# A nanobody against a serine hydrolase domain

The target was a serine hydrolase domain-containing protein from an uncultured Acetatifactor species: MRDYRCSGSSPALAGRIQEKLEGIVREKKTAAACAAVCGPGGLLAAACAGTRGFEDSLARVDDLYNVGSVSKIYVTAAVMKLVQEGRVCLDEPVRRYLPRWKLADARCREITVRMLLNHSSGIPGTNLHDHLAPEEGEDLFTGRYRNTPAYWQTVKLRARPGSFSGYCNDGFDLAAEVVEAVTWEPYIRWLREQITGPAGLFSVGVGRRLAEGYVKVSCRGAEPGTEPEKGRLPVNGREKGKA

The starting nanobody was: QVQLQESGGGLVQAGGSLRLSCAASGNTDEITDVGWYRQAPGKERELVASIINGEIIYYADSVKGRFTISRDNAKNTVYLQMNSLKPEDTAVYYCAARRQHPGGYDSNGKPFYTYWGQGTQVTVSS

Backbone model:
Amino acid sequence: MRDYRCSGSSPALAGRIQEKLEGIVREKKTAAACAAVCGPGGLLAAACAGTRGFEDSLARVDDLYNVGSVSKIYVTAAVMKLVQEGRVCLDEPVRRYLPRWKLADARCREITVRMLLNHSSGIPGTNLHDHLAPEEGEDLFTGRYRNTPAYWQTVKLRARPGSFSGYCNDGFDLAAEVVEAVTWEPYIRWLREQITGPAGLFSVGVGRRLAEGYVKVSCRGAEPGTEPEKGRLPVNGREKGKA
Amino acid sequence: QVQLQESGGGLVQAGGSLRLSCAASGNTDEITDVGWYRQAPGKERELVASIINGEIIYYADSVKGRFTISRDNAKNTVYLQMNSLKPEDTAVYYCAARRQHPGGYDSNGKPFYTYWGQGTQVTVSS
């Protein structure tokens, strides 16, 4: 019998985990909680508790969960695969791959791909335009989560590139743009084709299951342009499918 | 506005060679990246080769060692030299040139603005 609230080769362990997760939800720190334990032979246990946050819909172990900055490991894996393939060099400037990307501060020319991944770029942090869910008309891959040229013109470096480590979400978004520039594919599509699909990781992606934002499972990307007649990539950052 | 004009396609026997050309005209000073795509019947379009920022060259595994992408900046022309052609290379080949949006998107949510050629048919007979 399938129990979408528990899974894995150790039902007793999954049951114990589920009891803990039910306690966490009951204490109201979150609407839902999910946990998994894996070993070399595969999934030992997975369990979930709570709701998806709407219509009394119960959370399931096979839902997409927003994992926050854990998603940065996928951006890193994508960059490192391109490094392995000789298509990206960590110590080259970001502008080698994104020649039109710039800050008002000319030292942006010194920011390397490595500095994005190890948080030493000097970029101050996070664009406050992050959202819980796409606005009407936004693509899950291309919505407001990308920084605009106007935003970048407001950025003041807080340190000389390479001189100080300060956690920077915007740096990882930019690293995903490097992946897109080099591959001519949206980041999430390339990640799925080249890394997570071949590794059997079919639950990694960007999804919209609930209004409360399963949107941010991993860094987002957009597909490369298609034929003009197919201008089919329907979501833009402002208006859905204008006619 | 940028216009791309492809030439050099046609019918060739397996093992033969073709050279595709893509001449660009218009406001080409904003173009940073060029590439060739192909689409075989019933298949998705795939990137075959590209030059990023004039320096970084990529080839798909299926064509590596047989195809060579190059550009002539004086003529605003991109070439795809296709050697040792196989029936599997039969497809419509599209030239693409793009402008990278630094952190921005067009009205369709695309991070790069891409100009496309009309396509040229390459047919490789056995």
């Amino acid at each position: 019998m399938r129990d979408y609230r528990c899974s894995g080769s150790s039902p007793a362990l999954a049951g114990r985990i589920q009891e803990k997760l039910e306690g966490i939800v009951r204490e109201k720190k979150t609407a839902a909680a999910c946990a998994a334990v894996c070993g070399p032979g595969g999934l030992l246990a997975a369990a979930c508790a709570g709701t998806r946050g709407f219509e009394d819909s119960l959370a399931r172990v096979d839902d997409l969960y927003n994992v926050g900055s854990v998603s940065k490991i996928y951006v890193t894996a994508a960059v490192m695969k391109l490094v392995q393939e000789g298509r990206v060099c960590l110590d080259e400037p970001v502008r080698r791959y994104l020649p039109r990307w710039k800050l008002a501060d000319a030292r942006c020319r010194e920011i390397t791909v490595r500095m994005l991944l190890n948080h030493s770029s000097g970029i101050p942090g996070t664009n406050l335009h992050d959202h819980l869910a796409p606005e009407e008309g936004e693509d899950l891959f291309t919505g407001r989560y990308r920084n605009t040229p106007a935003y970048w013109q407001t950025v003041k470096l807080r340190a000389r590139p390479g001189s100080f480590s300060g956690y920077c979400n915007d740096g990882f978004d930019l690293a995903a743009e490097v992946v897109e520039a080099v591959t001519w594919e949206p980041y999430i599509r390339w990640l799925r084709e080249q890394i997570t699909g071949p590794a059997g990781l079919f639950s990694v992606g960007v999804g919209r299951r609930l209004a409360e934002g399963y949107v941010k499972v991993s860094c987002r990307g957009a597909e490369p342009g298609t034929e003009p007649e197919k201008g089919r990539l329907p979501v833009n950052g402002r208006e859905k499918g204008k006619a | 506005q940028v216009q791309l004009q492809e030439s050099g396609g046609g019918l060739v026997q397996a093992g033969g060679s073709l050279r595709l050309s893509c001449a660009a005209s218009g406001n080409t000073d904003e173009i940073t990246d060029v590439g060739w795509y192909r689409q075989a019947p019933g298949k998705e379009r795939e990137l075959v080769a590209s030059i990023i920022n004039g320096e970084i060259i990529y080839y798909a595994d299926s064509v590596k060692g047989r195809f060579t992408i190059s550009r002539d900046n004086a003529k605003n022309t991109v070439y795809l030299q296709m050697n040792s052609l196989k029936p599997e290379d039969t497809a419509v080949y599209y030239c693409a040139a793009r402008r990278q949006h630094p952190g921005g998107y067009d009205s369709n949510g695309k991070p790069f603005y891409t100009y496309w050629g009309q396509g040229t048919q390459v047919t490789v007979s056995s």

The site combined a target stretch from R95 to W101, a loop around R146, and a helix bearing E177, E180 and A181 that led into W184. Numbering is sequential along each chain and follows no antibody scheme. All structures and binding outcomes here were computed, not measured. Each step modified the parent sequence, the best design up to that point.

## CDR3, from its base to its tip

Step 1 was R to M at position 98. This CDR3 arginine had hydrogen-bonded to the backbone of target A181 and lain against A181 and W184. Predicted binding was greatly reduced, and the model found no convincing complex. Methionine keeps much of the length but cannot donate that hydrogen bond, which probably mattered.

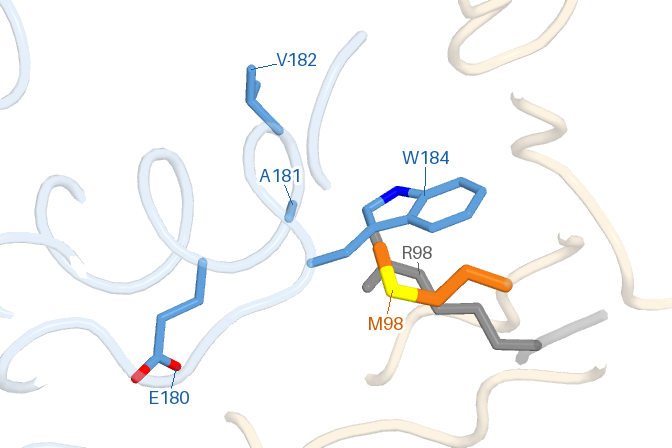
R to M at position 98 near target A181 and W184, with the old side chain gray, the new one orange and target residues blue. Only one of the repeated predictions is pictured each time, with dashes for its possible hydrogen bonds; some don't hold up in repeat predictions, and the text doesn't count them.

Step 2 tried A to S at position 96, whose methyl group rested on target W184. The variant came out far behind in the prediction, with no reliable placement. A hydroxyl may be poorly accommodated beside the indole ring.

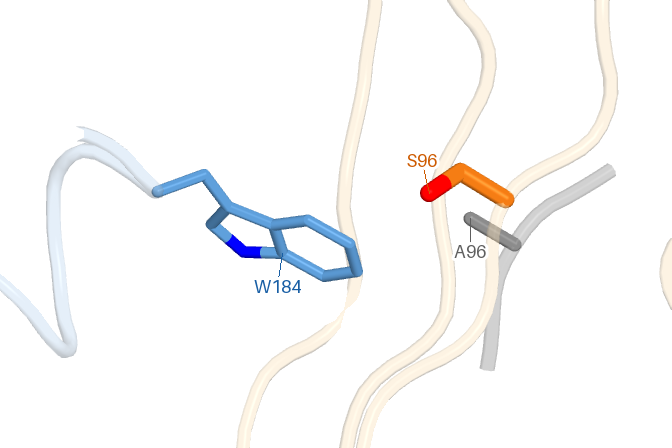
A to S at position 96, beside target W184.

In step 3, the substitution was G to H at position 104, where the glycine grazed target P149. Predicted binding was weaker. Histidine only brushed target R146, T148 and P149, while the nanobody shifted and lost contacts, including the hydrogen bond from its N53 to the target R96 backbone. The loop may need glycine's small size or flexibility.

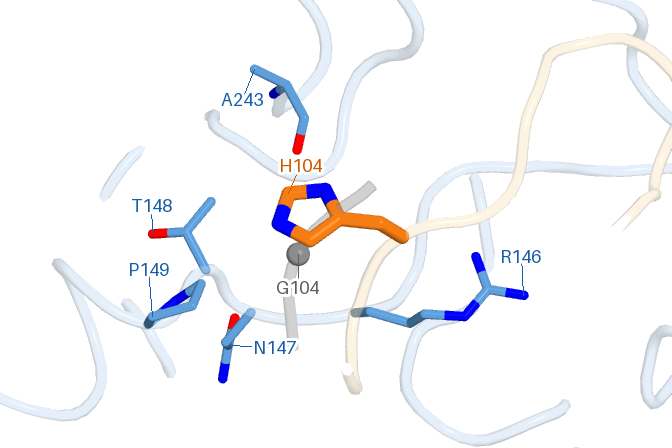
G to H at position 104, with target R146, N147, T148 and P149.

Step 4 made Y to R at position 105, replacing a ring that leaned on target R146. Predicted binding improved, and this became the parent sequence. The arginine formed salt bridges with target E177 and E180, despite lying near target R144. In the shifted pose, the backbone of binder G103 also hydrogen-bonded to target W152. Charge pairing plausibly helped, though shedding the tyrosine may have too.

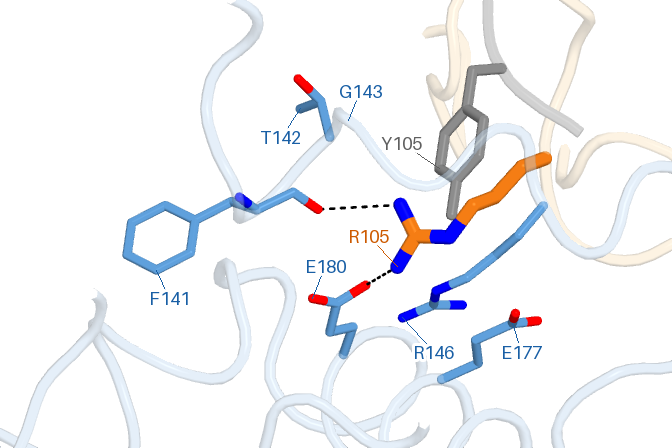
Y to R at position 105, with target R146, E177 and E180.

## CDR2 and the target's R87 to R100 stretch

Step 5 combined N to R at position 53, E to G at position 55 and P to S at position 111. N53 had bonded to the target R96 backbone and touched P99, E55 had paired with R96's charge, and P111 had skimmed target E180. By the model, this variant was less likely to bind. R53 retained only the P99 contact, G55 made no lasting contact, and S111 brushed target E177 and E180. Losing both polar links to R96 was a likely cause, though neither loss was tested alone.

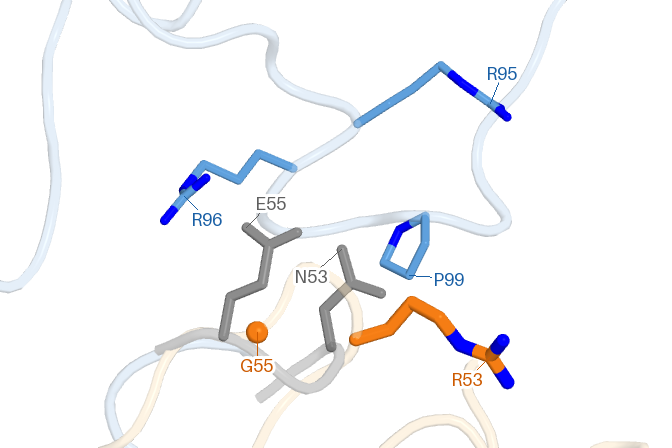
N to R at position 53 and E to G at position 55, near target R95, R96 and P99.

Step 6 brought Y to Q at position 58, A to G at position 96 and R to K at position 99. Y58 had rested against target R87 and A96 against target W184, while R99 had no steady partner. Predicted binding was much weaker. Q58 gained a hydrogen bond to R87, K99 stayed unengaged, and G96 scarcely reached W184. Losing the alanine would fit step 2, but the blame could not be apportioned.

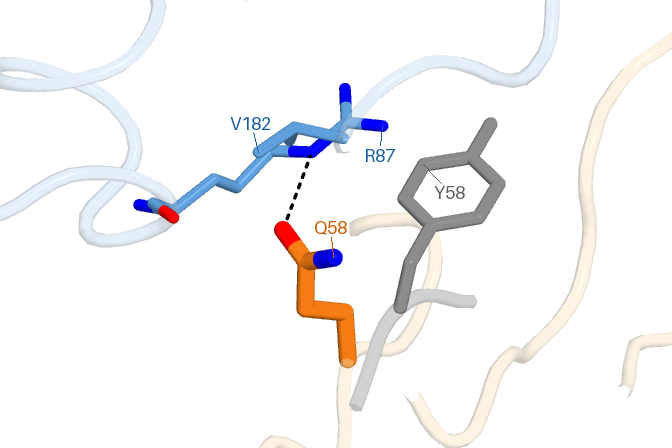
Y to Q at position 58, with target R87 and V182.

Step 7 paired I to R at position 56 with N to I at position 108. I56 had nestled against target R96 and Y97, and N108 had grazed target T142. Predicted binding fell sharply, leaving no trustworthy pose. Arginine at 56 may have been repelled by target R87 and R96, although the other substitution could have contributed.

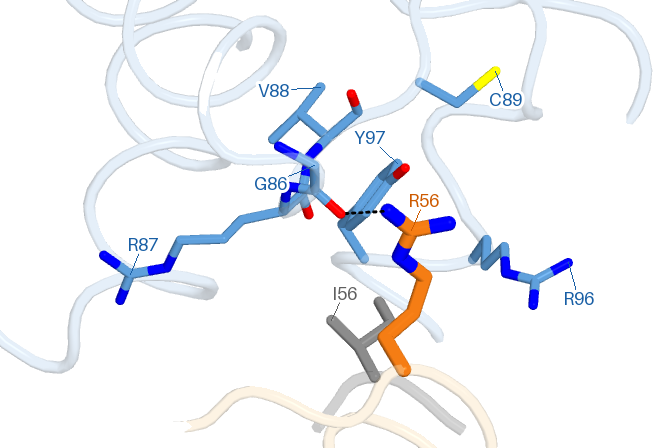
I to R at position 56, near target R87, R96 and Y97.

In step 8 came E to Y at position 30, Y to A at position 58 and Q to V at position 100. E30 had lightly touched target R100, Y58 had lain on target R87, and Q100 on target L98 and R100. The design was far less likely to bind by the model, which could not place it with confidence. Removing an acid near an arginine and shortening two contacting side chains could each have hurt.

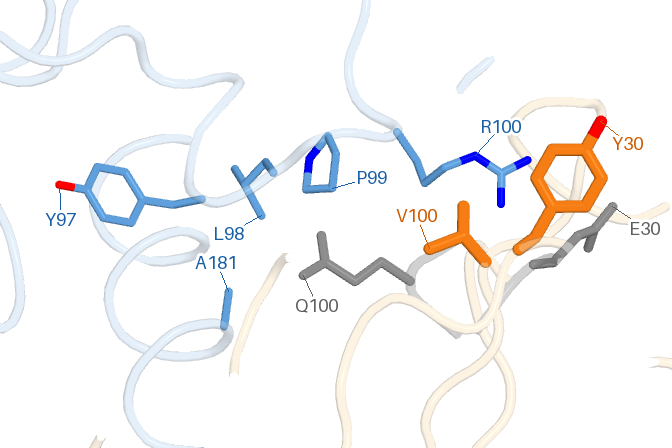
Q to V at position 100 and E to Y at position 30, laid onto the parent's pose near target Y97, L98, P99 and R100.

## The surface around target W184

Step 9 was T to W at position 114, a CDR3 residue with no consistent target contact. Predicted binding was reduced. The tryptophan reached target W184, but binder A96 lost its contact there, so the new ring may merely have rearranged existing packing.

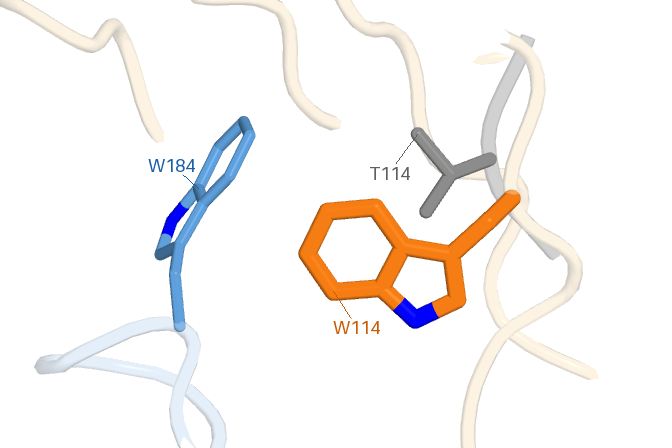
T to W at position 114, beside target W184.

Step 10 tested S to L at position 50, where the serine sat against target W184. It came out behind in the prediction. Leucine touched both V182 and W184, and binder I52 and I57 gained contacts with target Y97. However, binder N53 lost its hydrogen bond, and I56 left target R96 and Y97. The added bulk seems to have displaced CDR2.

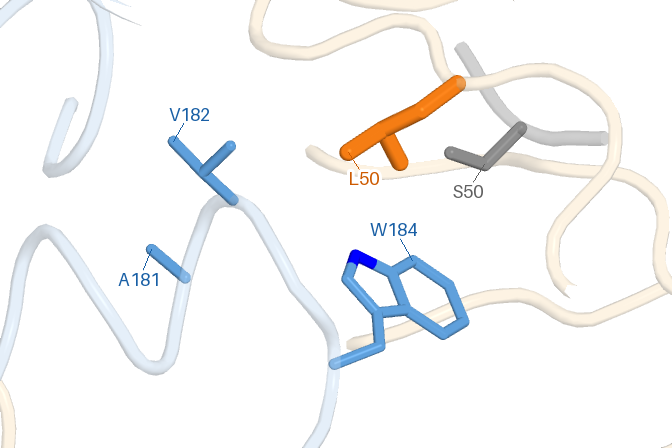
S to L at position 50, with target A181, V182 and W184.

Step 11 introduced I to R at position 52 and E to R at position 55. I52 had contacted target W184, and E55 had formed the salt bridge to target R96. Predicted binding was greatly reduced, and no credible complex emerged. A charge in a nonpolar spot and a reversed charge facing R96 were both plausible causes.

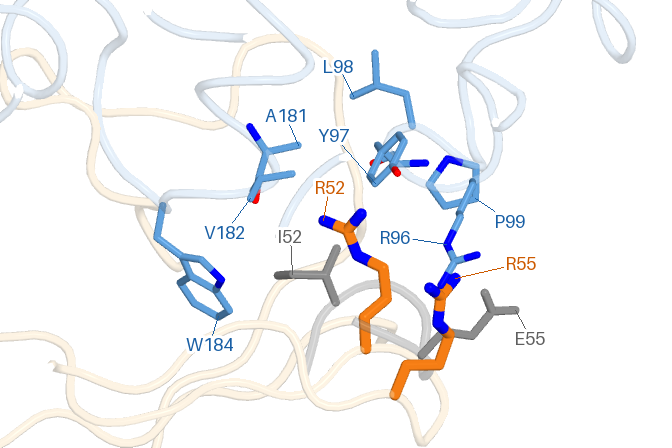
I to R at position 52 and E to R at position 55, laid onto the parent's pose near target R96, Y97, V182 and W184.

## The loops along the target's E177 to V182 helix

Step 12 joined P to R at position 111 with Y to T at position 113. The proline had only skimmed target E180, and the tyrosine had no steady contact. Predicted binding was stronger, and both substitutions entered the parent sequence. R111 formed a salt bridge with target E177, while T113 remained unengaged. Binder R105 settled against E177 and gave up E180, and binder A96 lost its W184 contact. The new ion pair was the likeliest benefit, though it was not isolated.

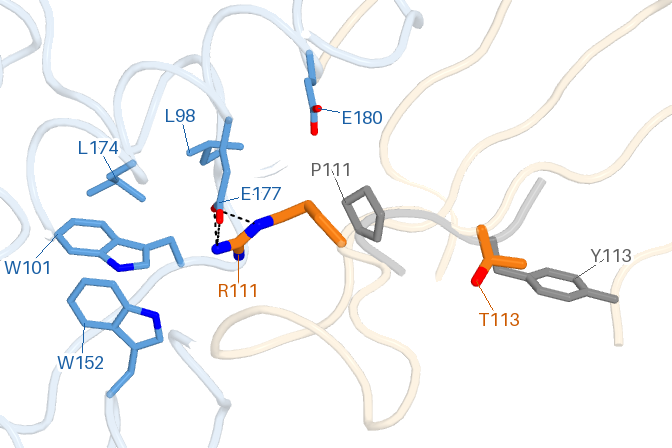
P to R at position 111 and Y to T at position 113, with target W101, E177 and E180.

Step 13 combined H to P at position 101 with T to W at position 114. The old residues lightly touched target R100 and W184, respectively. Predicted binding was essentially unchanged, so the parent was kept. P101 still grazed R100 and W114 lay against W184, but the pose moved, and binder N53 and Q100 lost their hydrogen bonds to the target backbone. Gains and losses may have cancelled.

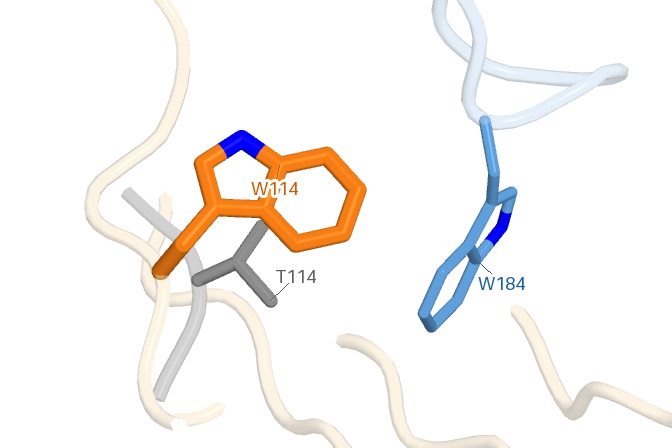
T to W at position 114, shown with target W184.

Step 14 made I to L at position 52, R to S at position 105 and K to G at position 110. I52 now rested on target V182, R105 paired with target E177, and K110 had no regular partner. The variant came out ahead in the prediction and became the parent sequence. L52 spanned target Y97, A181 and V182, S105 made no steady contact, and G110 brushed target R146. As the pose shifted, binder A96 regained W184, P102 met target P149, and G104 made a backbone hydrogen bond with target N147, though G103 lost one with target R100. Better nonpolar fit and a resettled CDR3 may both have helped, with R111 perhaps making R105 dispensable.

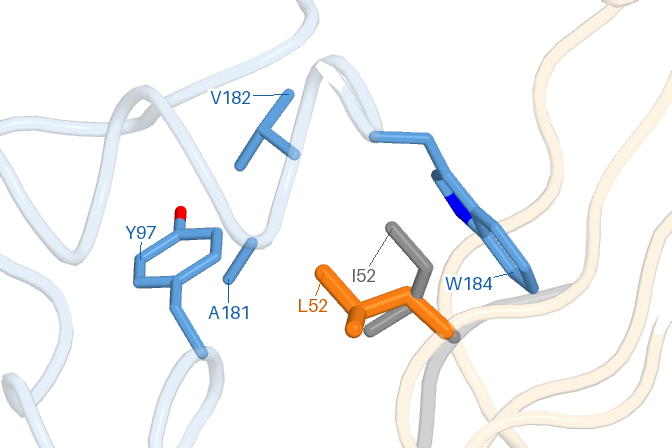
I to L at position 52, among target Y97, A181, V182 and W184.

Step 15 tried R to P at position 98 and T to V at position 114. R98 still held target A181 and W184, which T114 only grazed. Predicted binding was far weaker, with no dependable pose. As in step 1, losing the arginine probably hurt, and proline may also have distorted the loop.

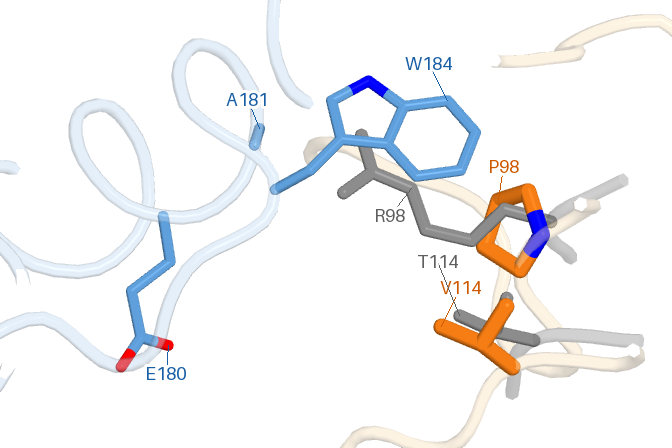
R to P at position 98 and T to V at position 114, laid onto the parent's pose near target E180, A181 and W184.

## The interface as a whole

The best design came from step 14. It carried L52, S105, G110, R111 and T113, and its predicted binding was far stronger than at the start, with a confidently modelled interface.

Its sequence was: QVQLQESGGGLVQAGGSLRLSCAASGNTDEITDVGWYRQAPGKERELVASILNGEIIYYADSVKGRFTISRDNAKNTVYLQMNSLKPEDTAVYYCAARRQHPGGSDSNGGRFTTYWGQGTQVTVSS

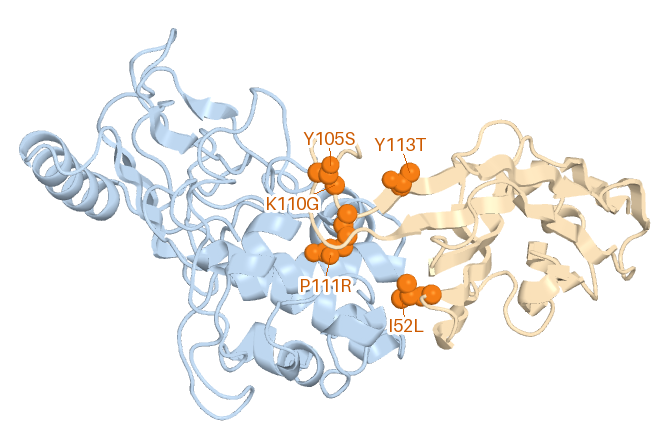
The final complex, with the target pale blue, the binder pale orange and side chains that differ from the start as orange spheres.

The predictions favored surrounding target W184 with binder D33, Y37, L47, S50, A96 and R98. Arginine at 98, bonded to the target A181 backbone, and alanine at 96 were the clearest preferences. A small residue suited position 50, and tryptophan at 114 brought no net gain.

In CDR2, the model favored nonpolar side chains at 52 and 56, N53 and E55 to hold target R96, and tyrosine at 58 against target R87, although this evidence came from combined substitutions. In CDR3, it favored glycine at 104 and an arginine reaching target E177, ultimately from position 111. The predictions argued against extra bulk at 50 or 104, and against new arginines in CDR2, which faced an already basic part of the target.